The starting design is a 118-residue nanobody (VHH) modelled against citrate lyase acyl carrier protein from Enterobacterales. All structures and outcomes here are computed predictions of the interface, and none is an experimental measurement.

Target sequence: MAGTLESSDVMIRIGPSSEPGIRLELESLVKQQFGAAIEQVVRETLAKLGVERALVSVDDKGALECILRARVQAAALRAAEQTEIQWSAL

Starting nanobody: EVQLQASGGGLVQPGGSLRLSCAASGISVSAVTTSWYRQAPGKQREVVATIDRRGSTKYQDSVEGRFTISRDMAKNTVYLQMNSLKPEDTAVYFCNAWGTIYEVAEYWGQGTQVTVSS

Co-folded model of the target and the binder:
């Protein structure tokens, strides 16, 4: 859990998925205007890290793209560290 | 303990209708994203329809316009209304839910068989 909900920040939670692909839920203060762009950044960041299957929850309060990218990377690495054995079994 | 119980399958003729139910206990259907999956013999399991926590829905192209996912908060149940059924809809149907109530968690129900045959 990176940042606080009172700032222009974003909370990312990532867990293992029993199905292929990224299942993403997005809540954002700017969802109507920027939801597609936020989703694209999240999916692109995970793809670059080699994450092919995950459950991803994004709670965005208007984070800058660089912050969003950094938070996704951190959440993915933390999830991989905690579930490394689980992901190898998938 | 979270449990999902899928029911409502059966044998139906082409063009017929069935309604599947996924009754949840231990979790509110409003707190999770719920999907119906299906798996035909010899095929990969595939997502058919999804309803998120806000009630927004998505459908596989092959079922859009024929299937409707919905939920009943009072009964804590998610439904899949299947109309204009075709033989290619024959499969075991499973409900799946996931959410972030505590940590990210995923749940599966048992399958219910749908057979579309003359």
């Amino acid at each position: 859990m990176a940042g606080t909900l009172e700032s222009s920040d974003v909370m990312i939670r990532i867990g293992p998925s029993s199905e292929p692909g990224i299942r993403l839920e997005l809540e954002s203060l700017v969802k109507q205007q920027f939801g597609a762009a936020i989703e694209q950044v999240v999916r692109e960041t995970l793809a670059k890290l080699g994450v092919e299957r995950a459950l991803v929850s994004v709670d965005d309060k208007g984070a800058l793209e660089c912050i969003l990218r950094a938070r996704v990377q951190a959440a993915a690495l933390r999830a991989a560290e905690q579930t490394e054995i689980q992901w190898s079994a998938l | 303990e979270v449990q999902l119980q899928a029911s409502g399958g059966g044998l139906v003729q082409p063009g017929g209708s069935l309604r599947l139910s996924c009754a949840a206990s231990g979790i509110s259907v409003s707190a999770v994203t719920t999907s119906w999956y299906r798996q035909a013999p010899g095929k990969q399991r595939e997502v058919v329809a999804t309803i998120d926590r806000r009630g927004s829905t998505k459908y596989q192209d092959s079922v859009e316009g024929r299937f409707t996912i919905s939920r009943d908060m009072a009964k804590n149940t998610v439904y899949l209304q299947m109309n204009s059924l075709k033989p290619e809809d024959t499969a075991v149907y499973f409900c799946n839910a996931w959410g972030t109530i505590y940590e990210v968690a995923e749940y599966w129900g048992q399958g219910t068989q749908v057979t579309v045959s003359s």

Numbering runs sequentially along each chain, without an antibody scheme, and residues are the nanobody's unless marked as the target's.

The nanobody sits across several target strands and a neighboring loop. In CDR3, Trp98 rests on target Glu25, Leu55 and Val56, while Val104 covers target Arg13 through Gly15 and Leu55. Glu106 forms a salt bridge with target Arg23 and hydrogen bonds with target Ser18. In CDR2, Arg53 and Arg54 pair with target Glu25 and Glu27, respectively. Framework residues Tyr37, Arg45 and Trp108 gather around target Glu19.

Each candidate is made from, and compared with, the template: the best design so far, initially this one.

## Candidate 1

Thr33 to Tyr, Tyr102 to Val and Glu106 to Pro together have a strongly negative predicted effect. In the template, Thr33 in CDR1 hydrogen bonds to target Glu25, and Tyr102 in CDR3 grazes target Arg13. Proline cannot reproduce Glu106's polar bonds and also restricts the backbone. The candidate has no reliable placement on the target, so its new contacts are unknown.

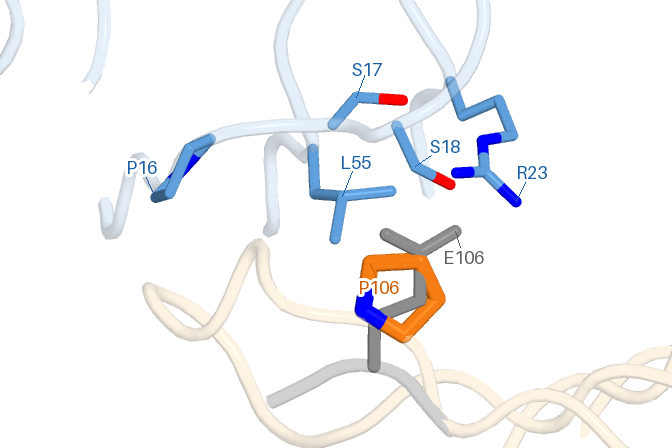
Glu106 to Pro, overlaid on the template's pose near target Ser18 and Arg23, with the old side chain gray, the new one orange and target residues blue. Here and below, any dashes link polar atoms that lie close in one sampled model; the text goes by what most predictions agree on, which may be fewer bonds.

## Candidate 2

With Trp98 to Val and Tyr102 to Asp, the predicted effect is sharply negative. No dependable binding mode emerges. Valine is probably too small to cover target Glu25, Leu55 and Val56 as the indole ring does, though Asp102 may contribute.

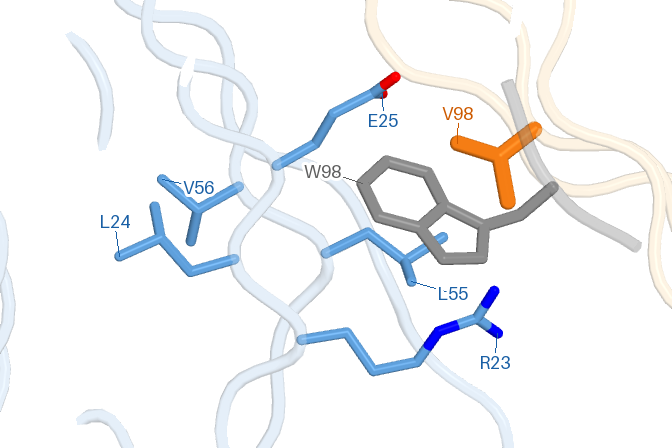
Trp98 to Val beside target Glu25, Leu55 and Val56.

## Candidate 3

Pairing Trp98 with a change to Thr and Glu106 with a change to Ser gives a large negative predicted effect. The first mutation removes a broad packing surface, and the second removes the charge facing target Arg23. Either could explain why the pose becomes uncertain.

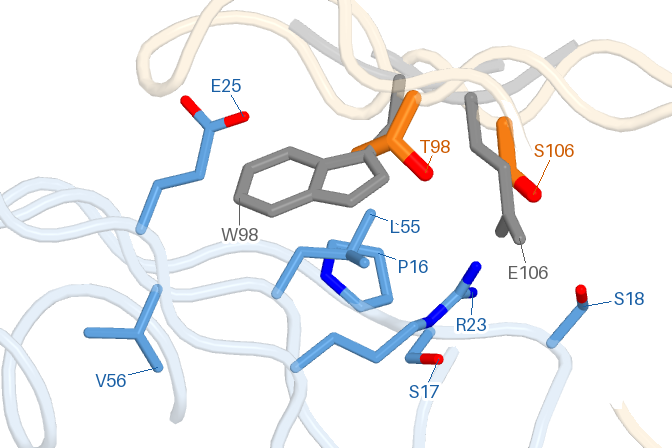
Trp98 to Thr and Glu106 to Ser on the template's pose, near target Arg23, Glu25 and Leu55.

## Candidate 4

For Asp52 to Asn with Glu106 to Gly, the predicted effect is heavily negative, and the placement is unresolved. Asp52 in CDR2 only brushes target Glu25. Glycine is the likelier cause, since it leaves no side chain to reach target Ser18, Arg23 or Leu55.

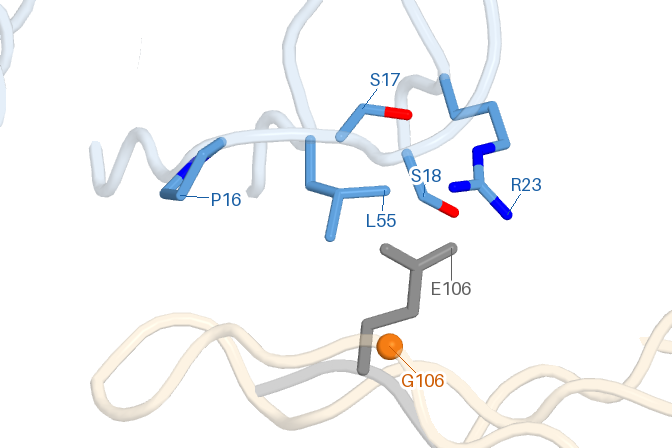
Glu106 to Gly on the template's pose, near target Ser18, Arg23 and Leu55.

## Candidate 5

This candidate combines Thr33 to Ser, Asp52 to Ile and Tyr102 to Asn, and the predicted effect is very negative. No trustworthy pose remains. The old contacts explain little: serine keeps a hydroxyl, and the other positions hardly touch the target.

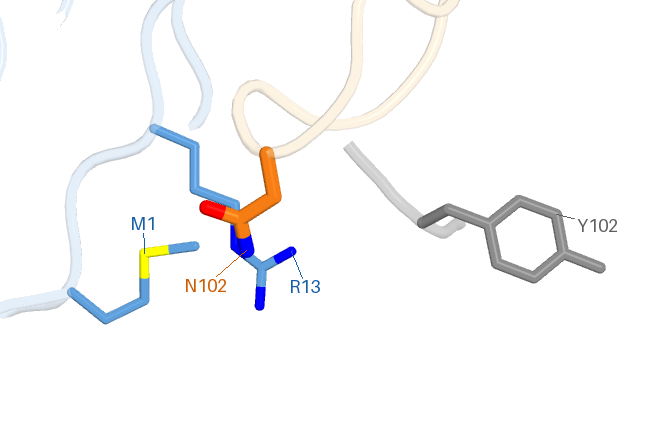
Tyr102 to Asn on the template's pose, near target Met1 and Arg13.

## Candidate 6

Thr33 to Ile and Thr100 to Ala have a negative predicted effect. Isoleucine cannot keep the side-chain hydrogen bond to target Glu25, and alanine offers less surface to target Arg13, against which Thr100 in CDR3 packs. With the pose in doubt, neither explanation is established.

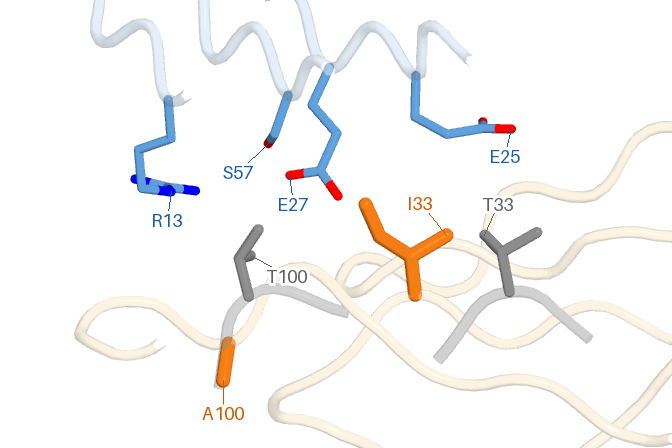
Thr33 to Ile and Thr100 to Ala, with target Arg13, Glu25 and Ser57.

## Candidate 7

When Asn96 to Gln accompanies Trp98 to Phe, the predicted effect is strongly negative. Both mutations are conservative, yet the candidate finds no firm placement. Glutamine's extra length may disturb the hydrogen bond from Asn96 in CDR3 to target Arg23, and phenylalanine covers less than tryptophan.

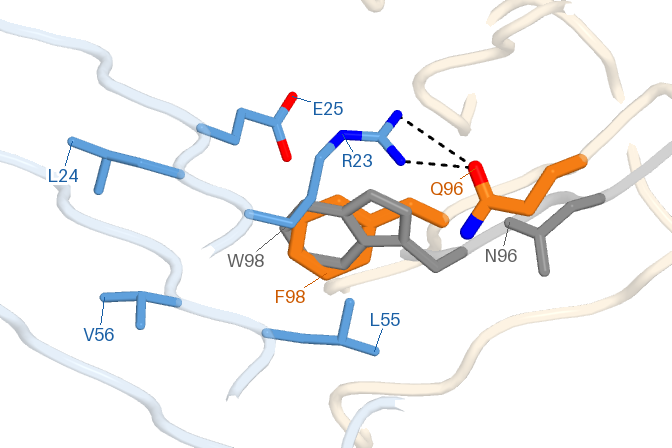
Asn96 to Gln and Trp98 to Phe beside target Arg23, Glu25 and Leu55.

## Candidate 8

The predicted effect of Glu103 to Trp plus Glu106 to Pro is severely negative. Glu103 in CDR3 has no lasting target contact to lose, so suspicion falls on proline displacing Glu106's bonds. The pose is too uncertain to show what the tryptophan does.

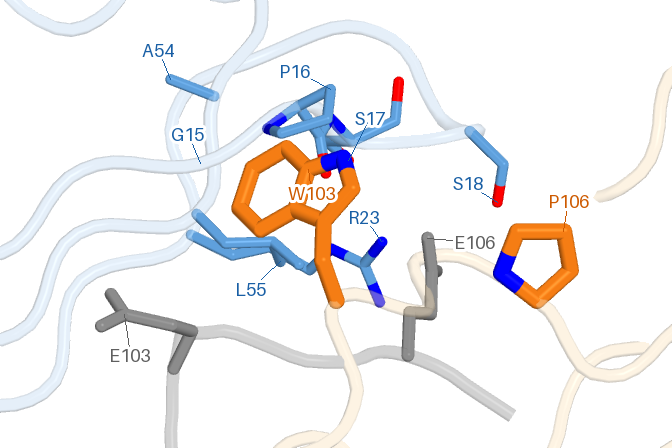
Glu103 to Trp and Glu106 to Pro on the template's pose, near target Gly15, Ser18 and Arg23.

## Candidate 9

Tyr102 to Asp and Glu106 to Gln bring a large negative predicted effect, with no reliable pose. Glutamine preserves glutamate's shape but lacks its charge. This suggests that the salt bridge to target Arg23 matters, although Asp102 clouds the comparison.

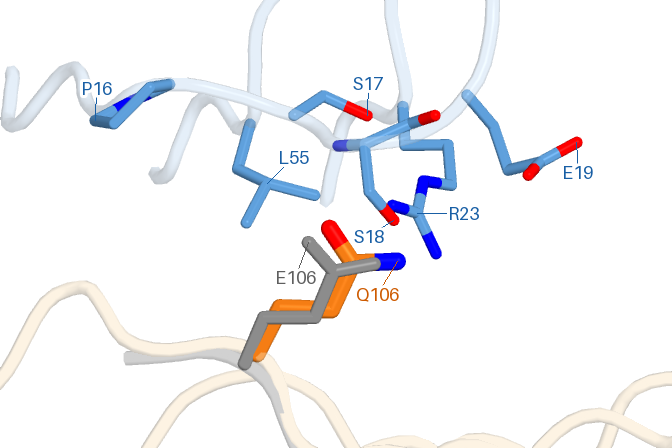
Glu106 to Gln on the template's pose, near target Ser18 and Arg23.

## Candidate 10

With Asn96 to Ser and Thr100 to Ser, the predicted effect is sharply negative. The placement is unsettled. Shorter side chains may fall short of target Arg23 from position 96 and pack less against target Arg13 from position 100.

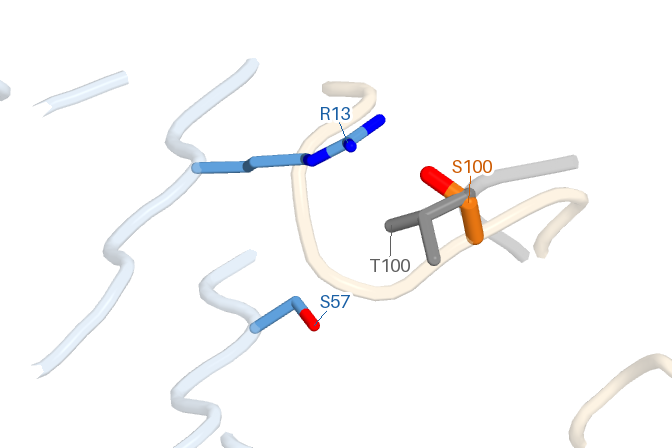
Thr100 to Ser on the template's pose, near target Arg13 and Ser57.

## Candidate 11

Asp52 to Tyr comes with Tyr102 to Arg, and the predicted effect is strongly negative. Neither original residue does more than skim the target. Crowding near target Glu25 or repulsion from target Arg13 is conceivable, but there is no dependable pose to check.

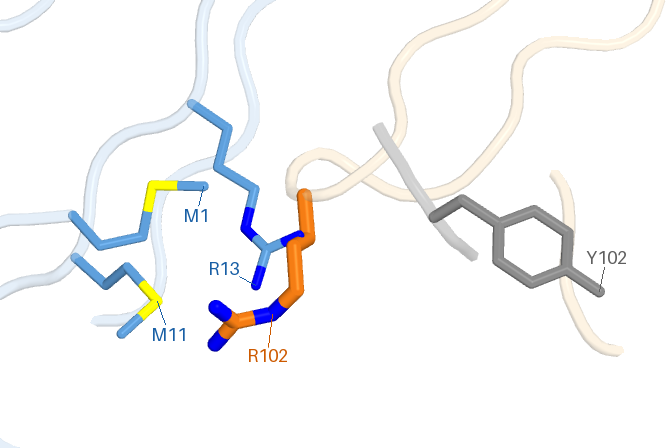
Tyr102 to Arg on the template's pose, near target Met11 and Arg13.

## Candidate 12

For Thr33 to Val and Tyr102 to Gly, the predicted effect is positive. Valine, similar in shape to threonine, gives up the hydrogen bond and only brushes target Glu25. Gly102 grazes target Arg13, as tyrosine did. These contacts do not explain the gain, but they suggest that the hydrogen bond is dispensable. This candidate becomes the template.

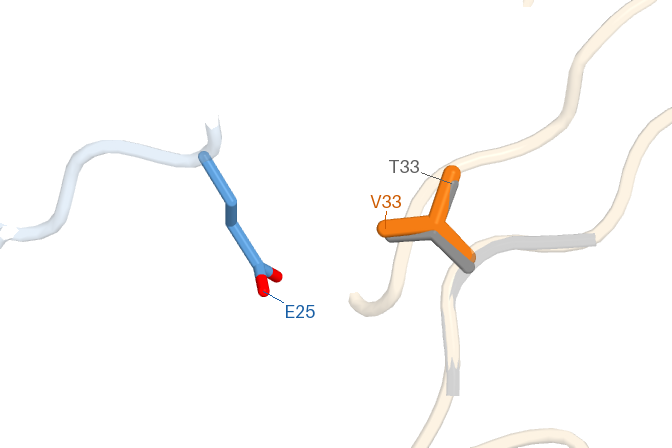
Thr33 to Val beside target Glu25.

## Candidate 13

Asp52 to Asn and Gly102 to Glu have an essentially neutral predicted effect. Asp52 has no persistent contact in this template, whereas Asn52 packs against target Glu25. Glu102 still only skims target Arg13. Nearby, Arg54 gains packing on target Glu27 and Arg53 loses packing on target Glu25, so the shifts may cancel. The template is unchanged.

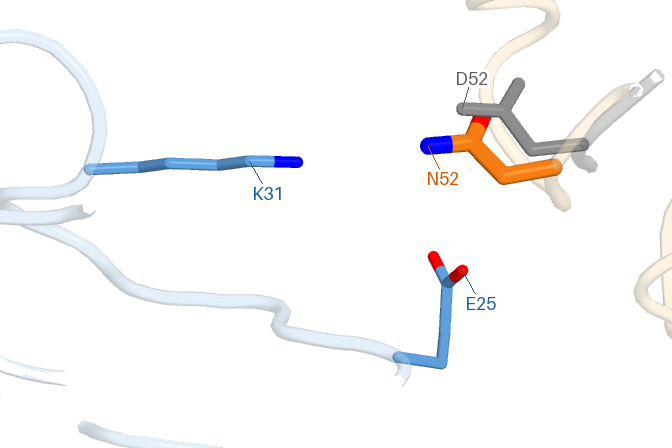
Asp52 to Asn near target Glu25 and Lys31.

## Candidate 14

Combining Arg53 to Asn with Trp98 to His makes the predicted effect very negative. In this template, Arg53 forms salt bridges with target Glu25 and Glu27, and Trp98 spans target Arg23 through Glu25, Leu55 and Val56. Losing the charge, shrinking the ring, or both may account for the absence of a reliable pose.

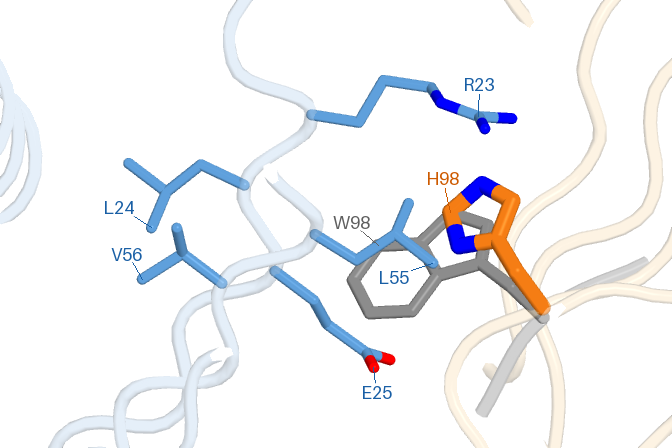
Trp98 to His on the template's pose, near target Arg23, Glu25 and Leu55.

## Candidate 15

Asp52 to Asn and Thr100 to Trp yield a positive predicted effect. Threonine packed on target Arg13, and tryptophan extends that packing to target Glu25 and Ser57. Trp98 now reaches target Ser57 too, while Asn52 lightly touches target Glu25 and Lys31.

The gain comes although Arg53 loses its packing and salt bridge with target Glu25, and Arg54 its salt bridge with target Glu27. The broad new ring is the likelier contributor, since Asn52 brought no gain in candidate 13, but neither mutation is tested alone. Both enter the template.

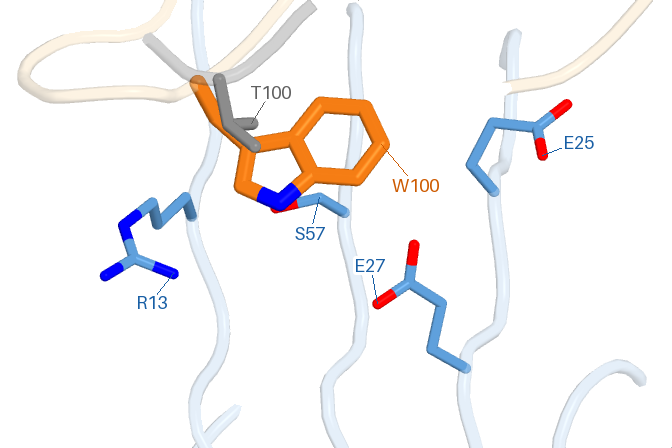
Thr100 to Trp with target Arg13, Glu25, Glu27 and Ser57.

## Candidate 16

The predicted effect of Ala31 to Thr with Trp100 to Thr is negative. Position 31 in CDR1 makes no steady contact either way. Thr100 packs on target Arg13 and Ser57 and adds a backbone hydrogen bond to that arginine, but misses target Glu25. New salt bridges, from Arg53 to target Asp59 and Arg54 to target Glu27, do not compensate. This supports the inference that tryptophan's coverage matters, and the template keeps it.

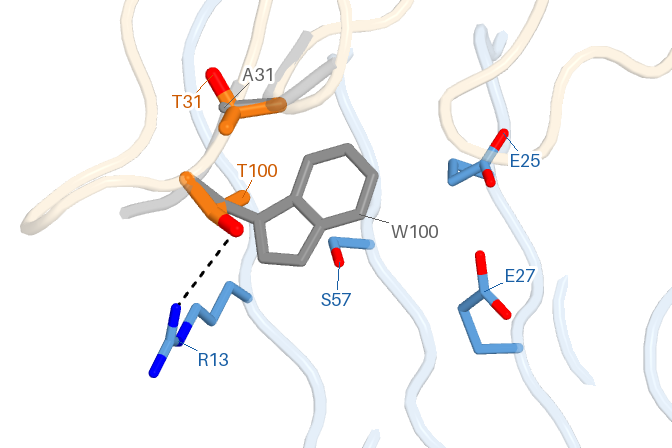
Ala31 to Thr and Trp100 to Thr, with target Arg13, Glu25 and Ser57.

## Candidate 17

With Ile101 to Asp, Gly102 to Glu and Ala105 to Tyr, all in CDR3, the predicted effect is positive. Ile101 had no lasting contact, while Asp101 makes a backbone hydrogen bond with target Arg13. Glu102 only grazes that arginine, and position 105 still makes no steady contact. Added negative charge may suit the arginine's surroundings, though no salt bridge appears and no single mutation can be credited. All three pass into the template.

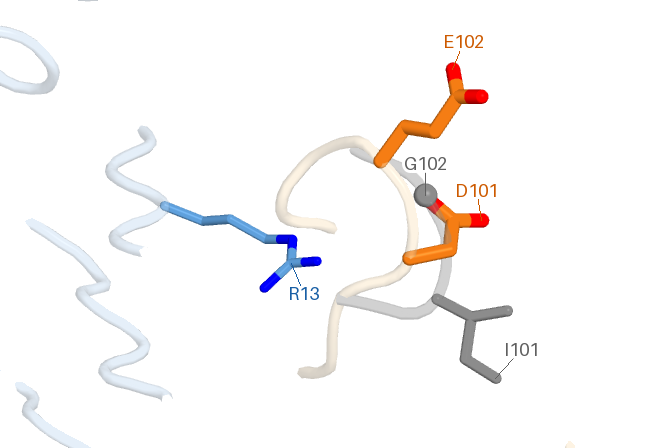
Ile101 to Asp and Gly102 to Glu near target Arg13.

## Candidate 18

Asn52 to Ser, Asn96 to His and Asp101 to Ser have a negative predicted effect. The template's Asn52 hydrogen bonds to target Glu25, which serine scarcely reaches. His96 loses the hydrogen bond to target Arg23, and that arginine also loses Trp98's packing and Glu106's salt bridge. Ser101 keeps the backbone bond to target Arg13, so the disruption around target Arg23 and Glu25 seems the likelier cause. The template stays.

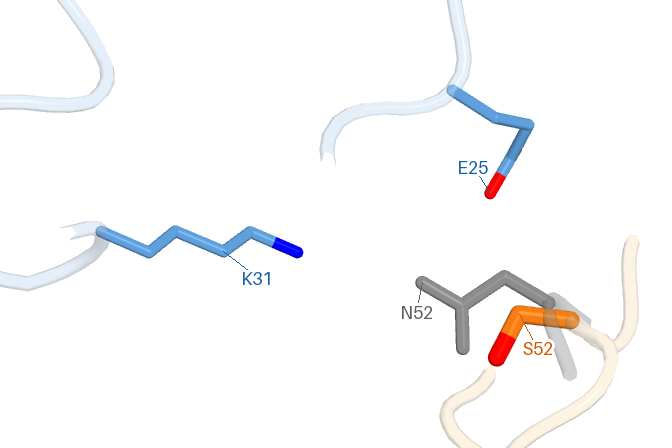
Asn52 to Ser near target Glu25 and Lys31.

## Candidate 19

For Trp98 to Ile and Val104 to Lys, the predicted effect is strongly negative, and no firm pose is found. Isoleucine is hydrophobic but lacks the flat ring that spans the target's strands. Lysine replaces valine's compact packing with a long, positive side chain that target Arg13 may repel.

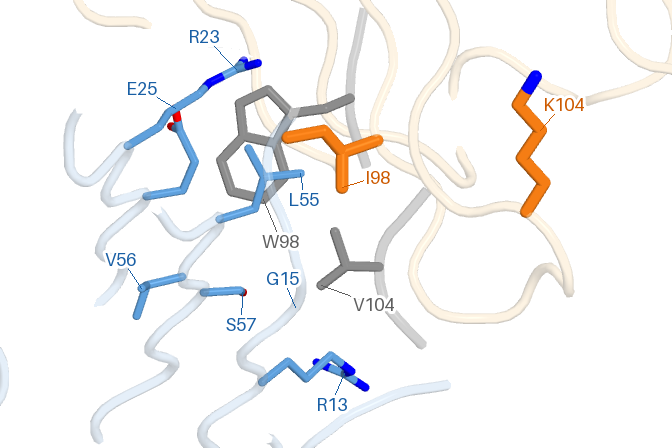
Trp98 to Ile and Val104 to Lys on the template's pose, near target Arg13, Gly15 and Leu55.

## What the predictions favor

The best design is candidate 17, with a confidently modelled interface and a strongly positive predicted effect relative to the start. It carries Thr33 to Val, Asp52 to Asn, Thr100 to Trp, Ile101 to Asp, Tyr102 to Glu and Ala105 to Tyr.

Final nanobody: EVQLQASGGGLVQPGGSLRLSCAASGISVSAVVTSWYRQAPGKQREVVATINRRGSTKYQDSVEGRFTISRDMAKNTVYLQMNSLKPEDTAVYFCNAWGWDEEVYEYWGQGTQVTVSS

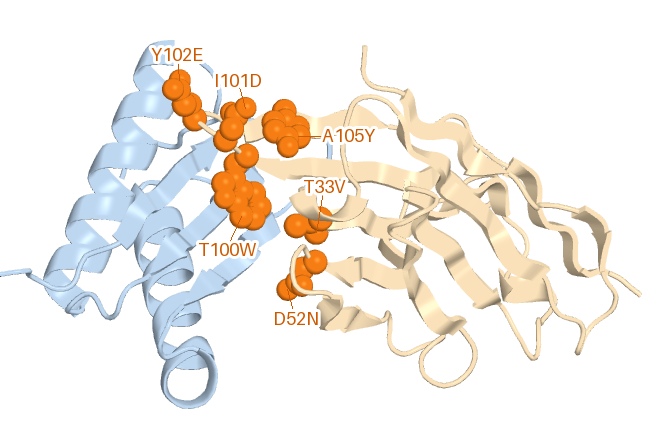
The final complex, with the target pale blue, the nanobody pale orange and side chains that differ from the start as orange spheres.

The predictions favor broad aromatic coverage of the target's strands. Trp98 lies across target Arg23, Glu25 and Leu55 through Ser57, and Trp100 extends over target Arg13, Glu25, Glu27 and Ser57. Beside them, a compact hydrophobic residue at 104 fits against target Gly15 and Leu55.

They also favor a precise polar network around target Arg23: a negative glutamate at 106 that also bonds to target Ser18, and asparagine at 96. Framework Tyr37, Arg45 and Trp108 hold this end of the site in the model, though none is varied.

Near target Glu25, the best design uses a small valine at 33 and a neutral hydrogen-bonding asparagine at 52, with Arg53 pairing with target Glu27. Near target Arg13, acidic residues at 101 and 102 are accepted, though not shown to be necessary.

The predictions argue against shrinking Trp98 or Trp100, replacing Asn96 or Glu106, and placing positive charge near target Arg13. Because every candidate combines mutations, these preferences are inferences from patterns across candidates.